The target is the alpha-D-phosphohexomutase C-terminal domain-containing protein.

Target sequence: MTAKLGNPIYQRIDAPATPEQKDRLKKLSPDDVTATTLAGDAITAKLTKAPGNQAAIGGLKVTTAEGWFAARPSGTENVYKIYAESFKDEAHLQAIFTEAEAIVTSALG

Starting minibinder sequence: GDDNLSKEEITQKGFDLIYNALFEVHKERGKISKRKALIFIIAIDAVSELVAEAKSLSEAKAHVEAWKKYLLSI

The two are predicted to dock like this:
């Protein structure tokens, strides 16, 4: 029996965003994300468009080998939503949320 | 239905459906292996292309529901 490995935990939070910030979030490019790590893991992909047809996805997805987040503007409220999953544990998930908010804030300028 | 929506509105609502459906998959399955969680993330990219090409919200919903059923089956 293998030891207990990985505890995928997926959650969603809101973060404050003005209408201007939401519009900028919809228009980000991967180059606006200067971070190279997320919660201690190397970033493996930054996505702002659907891979096959290049349609804007209205937000940002950042992945690592151990977790990911997606940041998307709310259609009606002055927030954006962060969806995140950690493949490790709750503490790692909370680090993803904290750093996701920092990454998005930095990318929005 | 909701066929009066612009293409941008259909796409944005469809992406919200994807992430909410993934939340529902996690709730229904409970704990899953890391390998399965990685498959789910890759599957988001595939269904995102279908949603971005959808011509109505009903079409986008159908893609997300089929994708959700697939994730529940593996």
């Amino acid at each position: 029996m293998t030891a207990k490995l990985g505890n995928p935990i997926y959650q969603r939070i809101d973060a404050p965003a003005t209408p201007e910030q939401k519009d900028r979030l919809k228009k980000l490019s991967p180059d606006d994300v200067t971070a190279t790590t997320l919660a201690g893991d190397a970033i493996t992909a930054k996505l702002t468009k659907a891979p096959g047809n290049q349609a804007a996805i209205g937000g940002l997805k950042v992945t690592t080998a151990e977790g990911w987040f997606a940041a998307r503007p709310s259609g009606t409220e002055n927030v954006y939503k962060i969806y995140a999953e950690s493949f490790k544990d709750e503490a790692h998930l909370q680090a993803i949320f904290t750093e996701a908010e920092a990454i998005v804030t930095s990318a929005l300028g | 239905g909701d066929d009066n929506l612009s293409k941008e509105e259909i796409t944005q609502k469809g992406f919200d459906l994807i992430y909410n459906a993934l939340f529902e998959v996690h709730k229904e399955r409970g704990k899953i292996s890391k390998r399965k969680a990685l498959i789910f993330i890759i599957a988001i990219d595939a269904v995102s292309e279908l949603v971005a090409e959808a011509k109505s919200l009903s079409e986008a919903k159908a893609h997300v529901e089929a994708w959700k059923k697939y994730l529940l089956s593996i």

All structures and effects on binding described here are a prediction model's presumably reasonable guesses, and none has been measured.

The first mutant is Lys34Arg, in the binder's second helix, where the lysine forms a salt bridge with target Glu66 and rests against Phe87. The mutant is predicted to bind about as tightly as the starting design, which remains the baseline. Arginine keeps both contacts, so either long, positive side chain seems to serve.

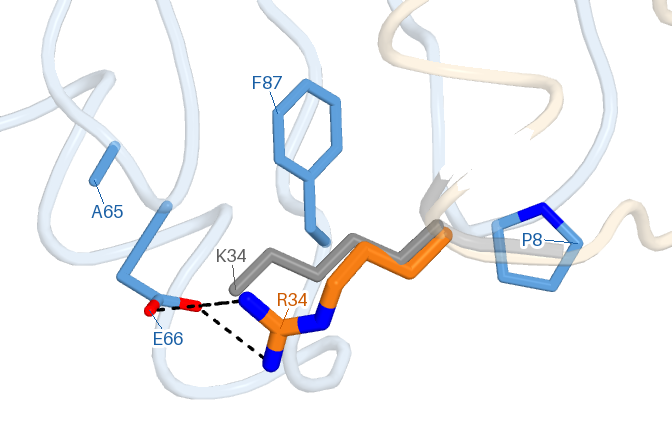
Lys34Arg near target Glu66 and Phe87, with the old side chain gray, the new one orange and the target's residues blue. Dashes in these pictures mark polar contacts in a single prediction; the text counts only contacts that most of the models share.

Tyr19Leu and Phe23Met both fall in the first helix. Binder Tyr19 lies against target Trp68, Ala70, Arg72 and Tyr83 and has a backbone hydrogen bond with Tyr10, which binder Phe23 also touches. Relative to the baseline, the pair is predicted to be neutral for binding, and is not kept. Leucine preserves the tyrosine's contacts, methionine adds target Gln11, Arg12 and Tyr83, and binder Thr11 reaches target Ala55. Some other hydrophobic shapes apparently fit, though one mutation could be offsetting the other.

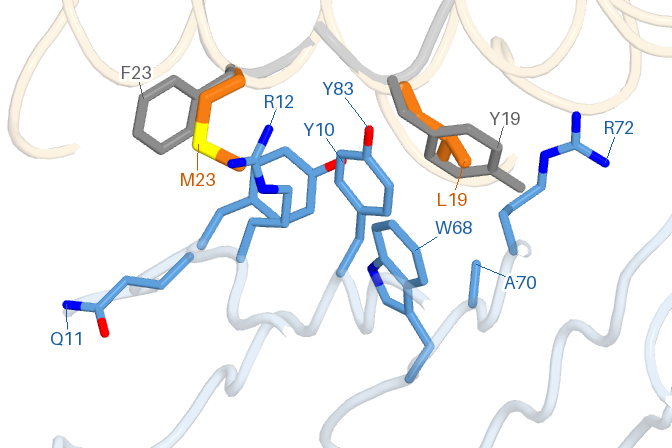
Tyr19Leu and Phe23Met with target Tyr10, Arg12, Trp68 and Tyr83.

Tyr19Ala removes that same ring, while Asn20His replaces a hydrogen-bond partner of target Arg12. Grafting the two onto the baseline greatly loosens its predicted grip, and the binder cannot be placed reliably. Alanine probably leaves the patch around target Trp68 uncovered, but the histidine may share the blame.

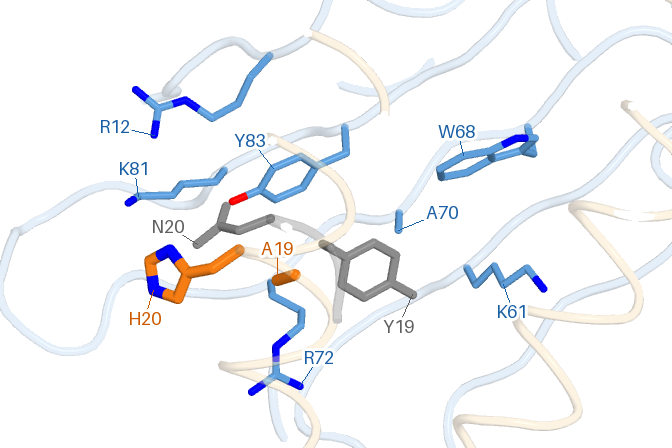
Tyr19Ala and Asn20His with target Arg12, Trp68, Arg72 and Tyr83.

Tyr19Phe takes away only the hydroxyl, and comes with Ala37Arg, at a second-helix alanine tucked against target Pro8 and Phe87. Together they weaken predicted affinity. There is no trustworthy pose to inspect, though I suspect that fitting an arginine where a methyl group sat is the harder demand.

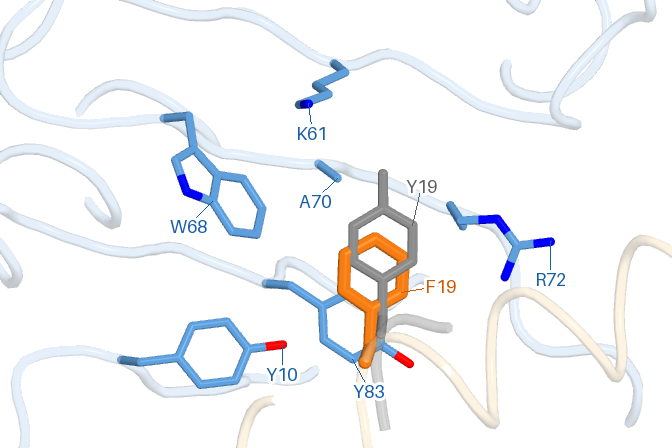
Tyr19Phe among target Tyr10, Trp68, Arg72 and Tyr83.

Glu49Leu changes a second-helix glutamate that leans on target Pro51. It would seem to leave predicted affinity where it was, and the baseline stands. The leucine touches target Asn53 instead, apparently trading one loop contact for another of similar worth.

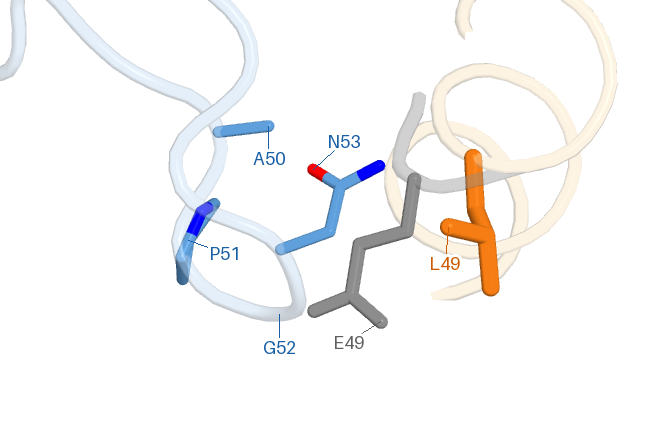
Glu49Leu beside target Ala50, Pro51, Gly52 and Asn53.

Lys34Arg returns, now with Ile41Tyr. The lysine pairs with target Glu66, and the isoleucine, two turns along the same helix, touches target Trp68. As far as predicted binding goes, the combination is strongly beneficial, and it becomes the baseline. Tyr41 spreads across target Lys61, Thr63 and Trp68 and hydrogen-bonds to Thr63. Binder Arg34 keeps the lysine's partners and adds target Leu5, while binder Glu49 gains a backbone hydrogen bond with target Asn53. Since Lys34Arg alone made little difference, the tyrosine probably supplies the gain, its ring and hydroxyl suiting a strand surface that is part aromatic and part polar.

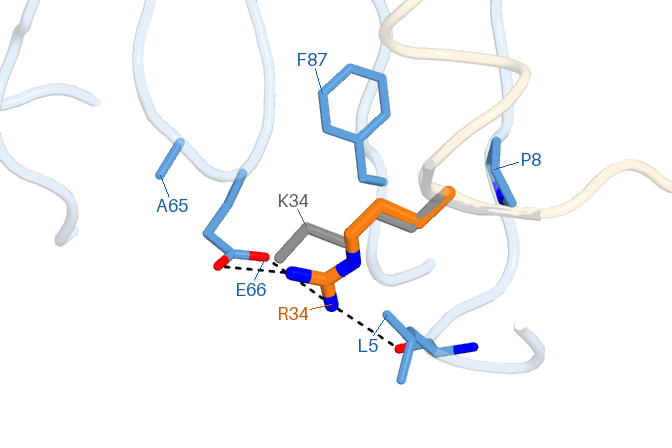
Lys34Arg with target Leu5, Pro8, Glu66 and Phe87.

Asp16Ser removes a first-helix carboxylate that, in this baseline, forms salt bridges with target Arg72 and Lys81. The mutant is expected to bind more loosely. Serine still hydrogen-bonds to Arg72, but a neutral hydroxyl is presumably a poor substitute beside two positive charges. Binder Glu49 also loses its bond with target Asn53.

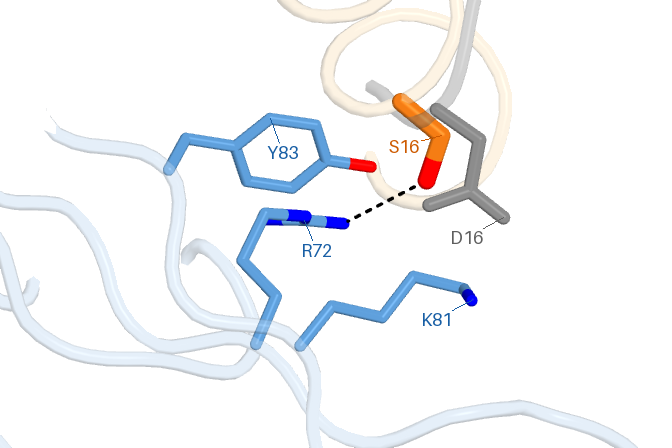
Asp16Ser with target Arg72, Lys81 and Tyr83.

Ala37Ser adds a hydroxyl to the methyl group facing target Pro8 and Phe87. Relative to the baseline, it is predicted to be highly detrimental to binding. Serine retains both contacts and hydrogen-bonds to target Glu85, but binder His26 loses its own bond to that glutamate, and binder Glu49 its bond with target Asn53. The serine may be taking the histidine's partner, so a new hydrogen bond need not be a net gain.

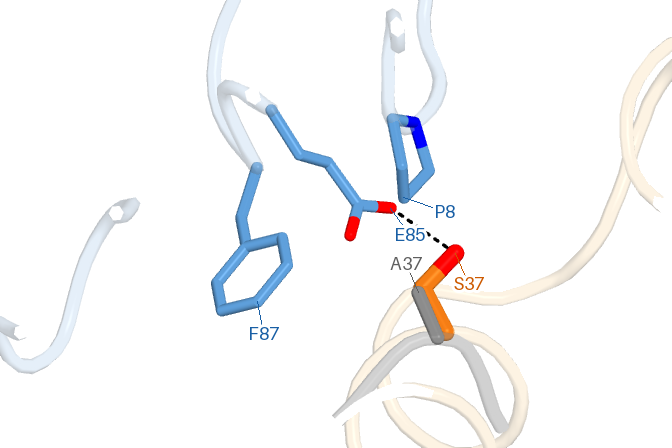
Ala37Ser with target Pro8, Glu85 and Phe87.

Phe23Trp enlarges a ring now lying on target Tyr10, Gln11, Arg12 and Tyr83, while Tyr41Val shortens the residue spanning target Lys61, Thr63 and Trp68. Putting both into the baseline sharply loosens its modelled grip. Tryptophan touches only Tyr10 and Gln11, and valine only Trp68, without the hydrogen bond. Both sites cover less of the target, so either could account for the loss.

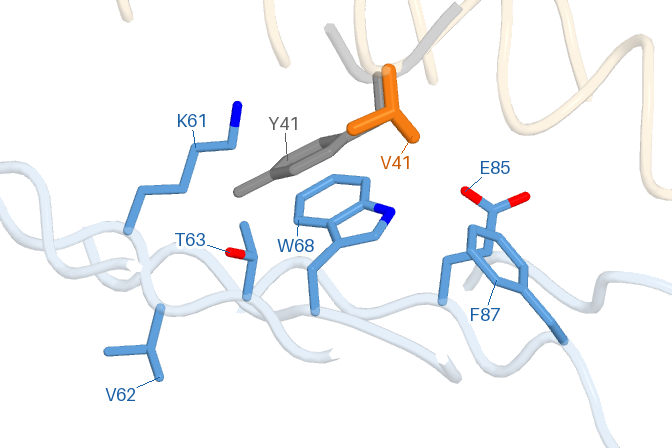
Tyr41Val with target Lys61, Thr63 and Trp68.

Next come Gln12Arg and Ser33Thr. Binder Gln12, in the first helix, holds target Arg72 through both backbone and side-chain hydrogen bonding, whereas binder Ser33, in a loop, merely grazes target Pro8. The pair weakens computed affinity. Threonine remains just as peripheral, and the new arginine keeps only the backbone bond. The likelier cost is that lost interaction, along with a positive charge placed beside another.

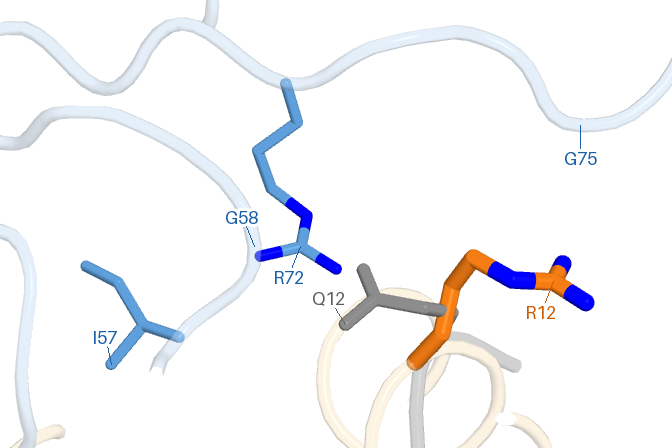
Gln12Arg with target Ile57, Gly58 and Arg72.

Leu22Ile reshapes a first-helix residue seated on target Tyr10 and Trp68, and Tyr41Phe deletes the hydroxyl that bonds to target Thr63. These would seem to leave predicted affinity much lower. Isoleucine loses Trp68, while phenylalanine gives up the hydrogen bond and target Lys61 and picks up Phe87. Contacts also shuffle along the target's loop from Pro51 to Asn53. Both the leucine's shape and the hydroxyl may matter, but this mutant cannot separate them.

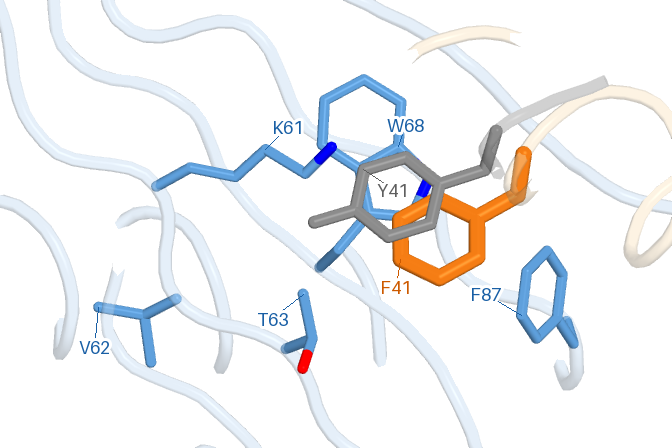
Tyr41Phe with target Lys61, Thr63, Trp68 and Phe87.

Tyr41Phe is then paired with Leu22Lys, which puts a charge where leucine meets target Tyr10 and Trp68. For predicted binding, this is severely detrimental, and no dependable pose emerges. Partly burying an amine could be costly, although the missing hydroxyl is common to both of these mutants and remains a suspect.

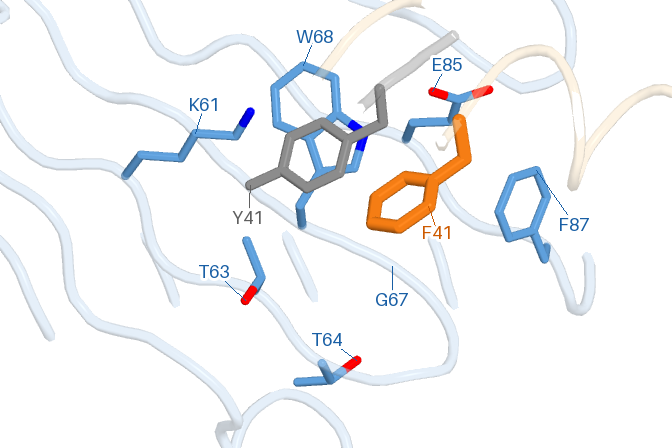
Tyr41Phe with target Lys61, Thr63, Trp68 and Glu85.

Phe15Tyr comes together with Asp16Ser. In the first helix, the phenylalanine contacts target Ala56, Ile57 and Arg72, and the aspartate pairs with target Arg72 and Lys81. This mutant is predicted to bind more tightly, and both mutations enter the baseline. Tyr15 sits against target Ala50 and Ile57, and the serine hardly reaches Arg72. Binder Glu8 now meets target Ala56, while binder Thr11 touches target Ala55 and hydrogen-bonds to Asn53. In exchange, binder Gln12 loses a hydrogen bond to target Arg72, and binder Phe23 and Asp45 leave target Tyr83 and Pro51, respectively. Because Asp16Ser alone was unfavorable, the tyrosine probably drives the gain, perhaps by settling the helix toward the target's loop.

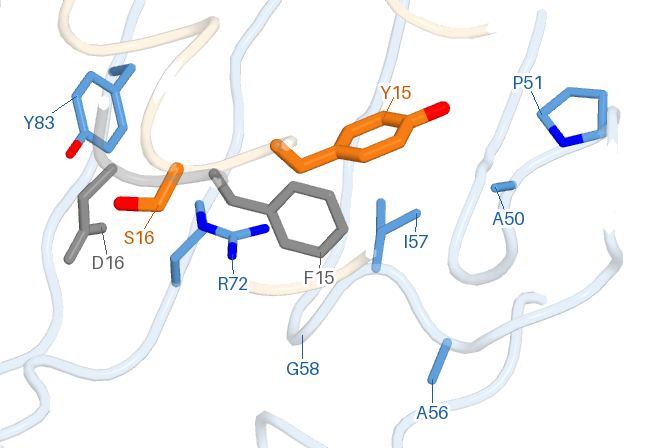
Phe15Tyr and Asp16Ser with target Ala50, Ala56, Ile57 and Arg72.

Tyr15Met replaces the ring on target Ala50 and Ile57, and Leu22Gln makes the contact with target Tyr10 and Trp68 polar. Grafted onto the baseline, they loosen its predicted grip drastically. The binder's placement is uncertain, so I can only infer that disturbing two packing sites at once removes too much support.

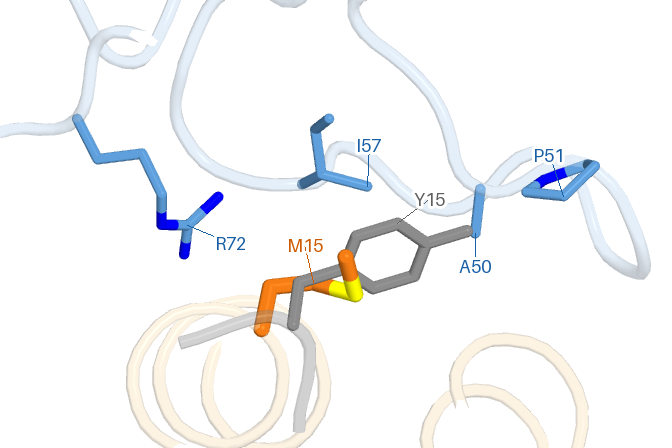
Tyr15Met with target Ala50, Pro51, Ile57 and Arg72.

Tyr15Glu and Ser33Glu introduce two acids, one in place of that same ring and one where serine skims target Pro8. They weaken predicted affinity a great deal, leaving no credible model of the complex. A carboxylate should suit the nonpolar target Ala50 and Ile57 poorly, though its effect is not isolated here.

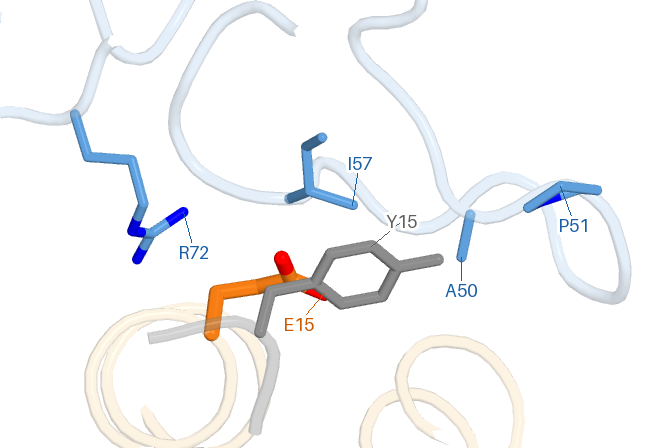
Tyr15Glu with target Ala50, Pro51, Ile57 and Arg72.

Tyr19Met, on its own, replaces the ring lying across target Trp68, Ala70, Arg72 and Tyr83. Computed affinity appears to end up far lower. Methionine keeps Trp68, Tyr83 and the backbone bond with target Tyr10, but loses Ala70 and Arg72. Nearby, binder Tyr15 leaves target Ala50 and takes over a hydrogen bond to target Lys61 that binder Tyr41 makes in the baseline. Leucine, in an earlier double mutant, held the whole patch, so coverage may matter more than aromaticity.

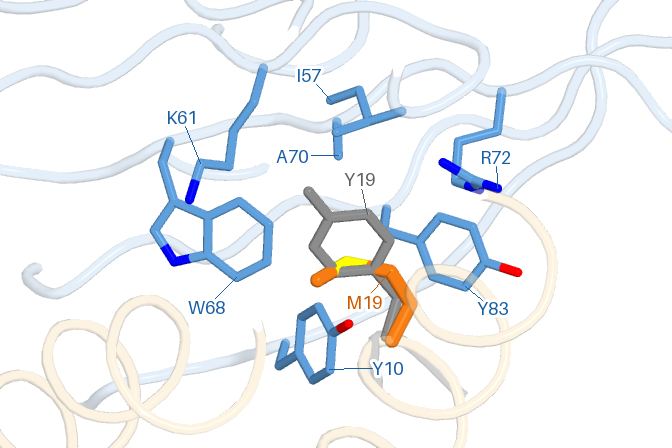
Tyr19Met with target Tyr10, Trp68, Ala70, Arg72 and Tyr83.

Ile32Met alters a loop residue at the fringe of target Pro8, and Ala37Leu enlarges the alanine against Pro8 and Phe87. As far as binding goes, the prediction is strongly detrimental. Without a reliable pose the cause is uncertain, but crowding at binder position 37 is plausible.

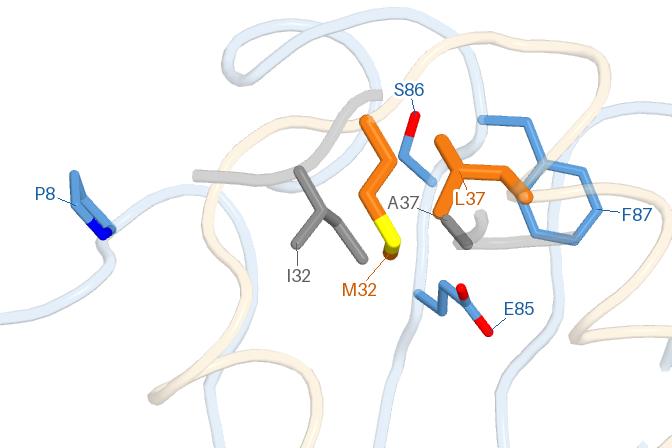
Ala37Leu and Ile32Met with target Pro8, Glu85 and Phe87.

Ala37Val adds less bulk at that site, and comes with Phe23Ile, which removes the ring lying along target Tyr10, Gln11 and Arg12. The mutant is expected to bind much more loosely than the baseline, and again cannot be positioned with confidence. Even valine may be too large, and both new residues are beta-branched, which helices tend to accommodate poorly.

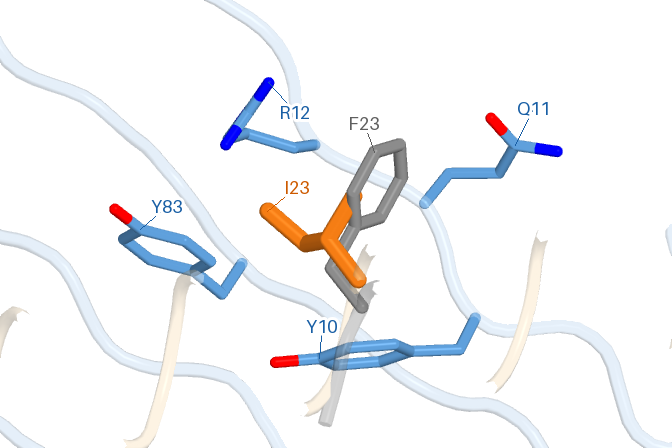
Phe23Ile, laid onto the earlier design's pose, with target Tyr10, Gln11, Arg12 and Tyr83.

Ile44Met changes a second-helix residue that only brushes target Lys61 and Trp68. Relative to the baseline, it is predicted to benefit binding, and it is kept. Methionine makes proper contact with Trp68, probably because its longer, flexible chain closes a gap that isoleucine cannot.

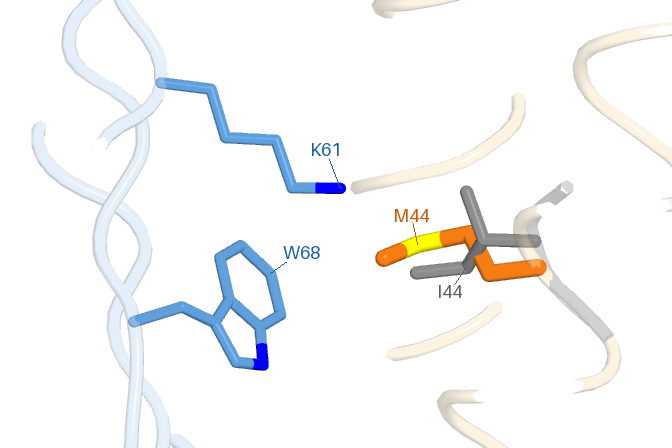
Ile44Met with target Lys61 and Trp68.

That mutant is the best design overall, carrying Phe15Tyr, Asp16Ser, Lys34Arg, Ile41Tyr and Ile44Met. Its interface is modelled with confidence, and it is predicted to bind far better than the starting design.

Final sequence: GDDNLSKEEITQKGYSLIYNALFEVHKERGKISRRKALIFYIAMDAVSELVAEAKSLSEAKAHVEAWKKYLLSI

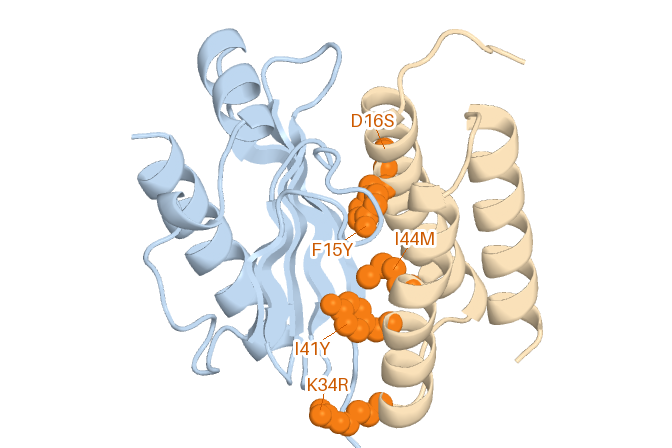
The whole final complex, with the target pale blue, the binder pale orange and the side chains that differ from the start as orange spheres.

The predictions favor a binder whose helices cover the target's strand surface around Tyr10, Trp68 and Tyr83 with well-fitted hydrophobic side chains. On the binder, that means Tyr19 (or possibly leucine), Leu22 and Phe23 (or possibly methionine), plus a methionine with enough reach at 44. They favor tyrosine at binder position 41, where the hydroxyl can find target Thr63 or Lys61, and at 15, against target Ala50 and Ile57.

Around this core, the preferred designs keep a positive residue at binder position 34 for target Glu66, and hydrogen bonds from binder His26 to target Glu85 and binder Asn20 to target Arg12. Glutamine appears preferable to arginine at binder position 12, and giving up the aspartate at 16 is favored only alongside Tyr15. Binder position 37 is best left as alanine, since even serine is costly and every mutant with something larger there fares worse. The predictions also argue against losing coverage at 19 and, less certainly because those mutations came in pairs, against charged or strongly polar side chains at 15 and 22 or trimming the tyrosine at 41.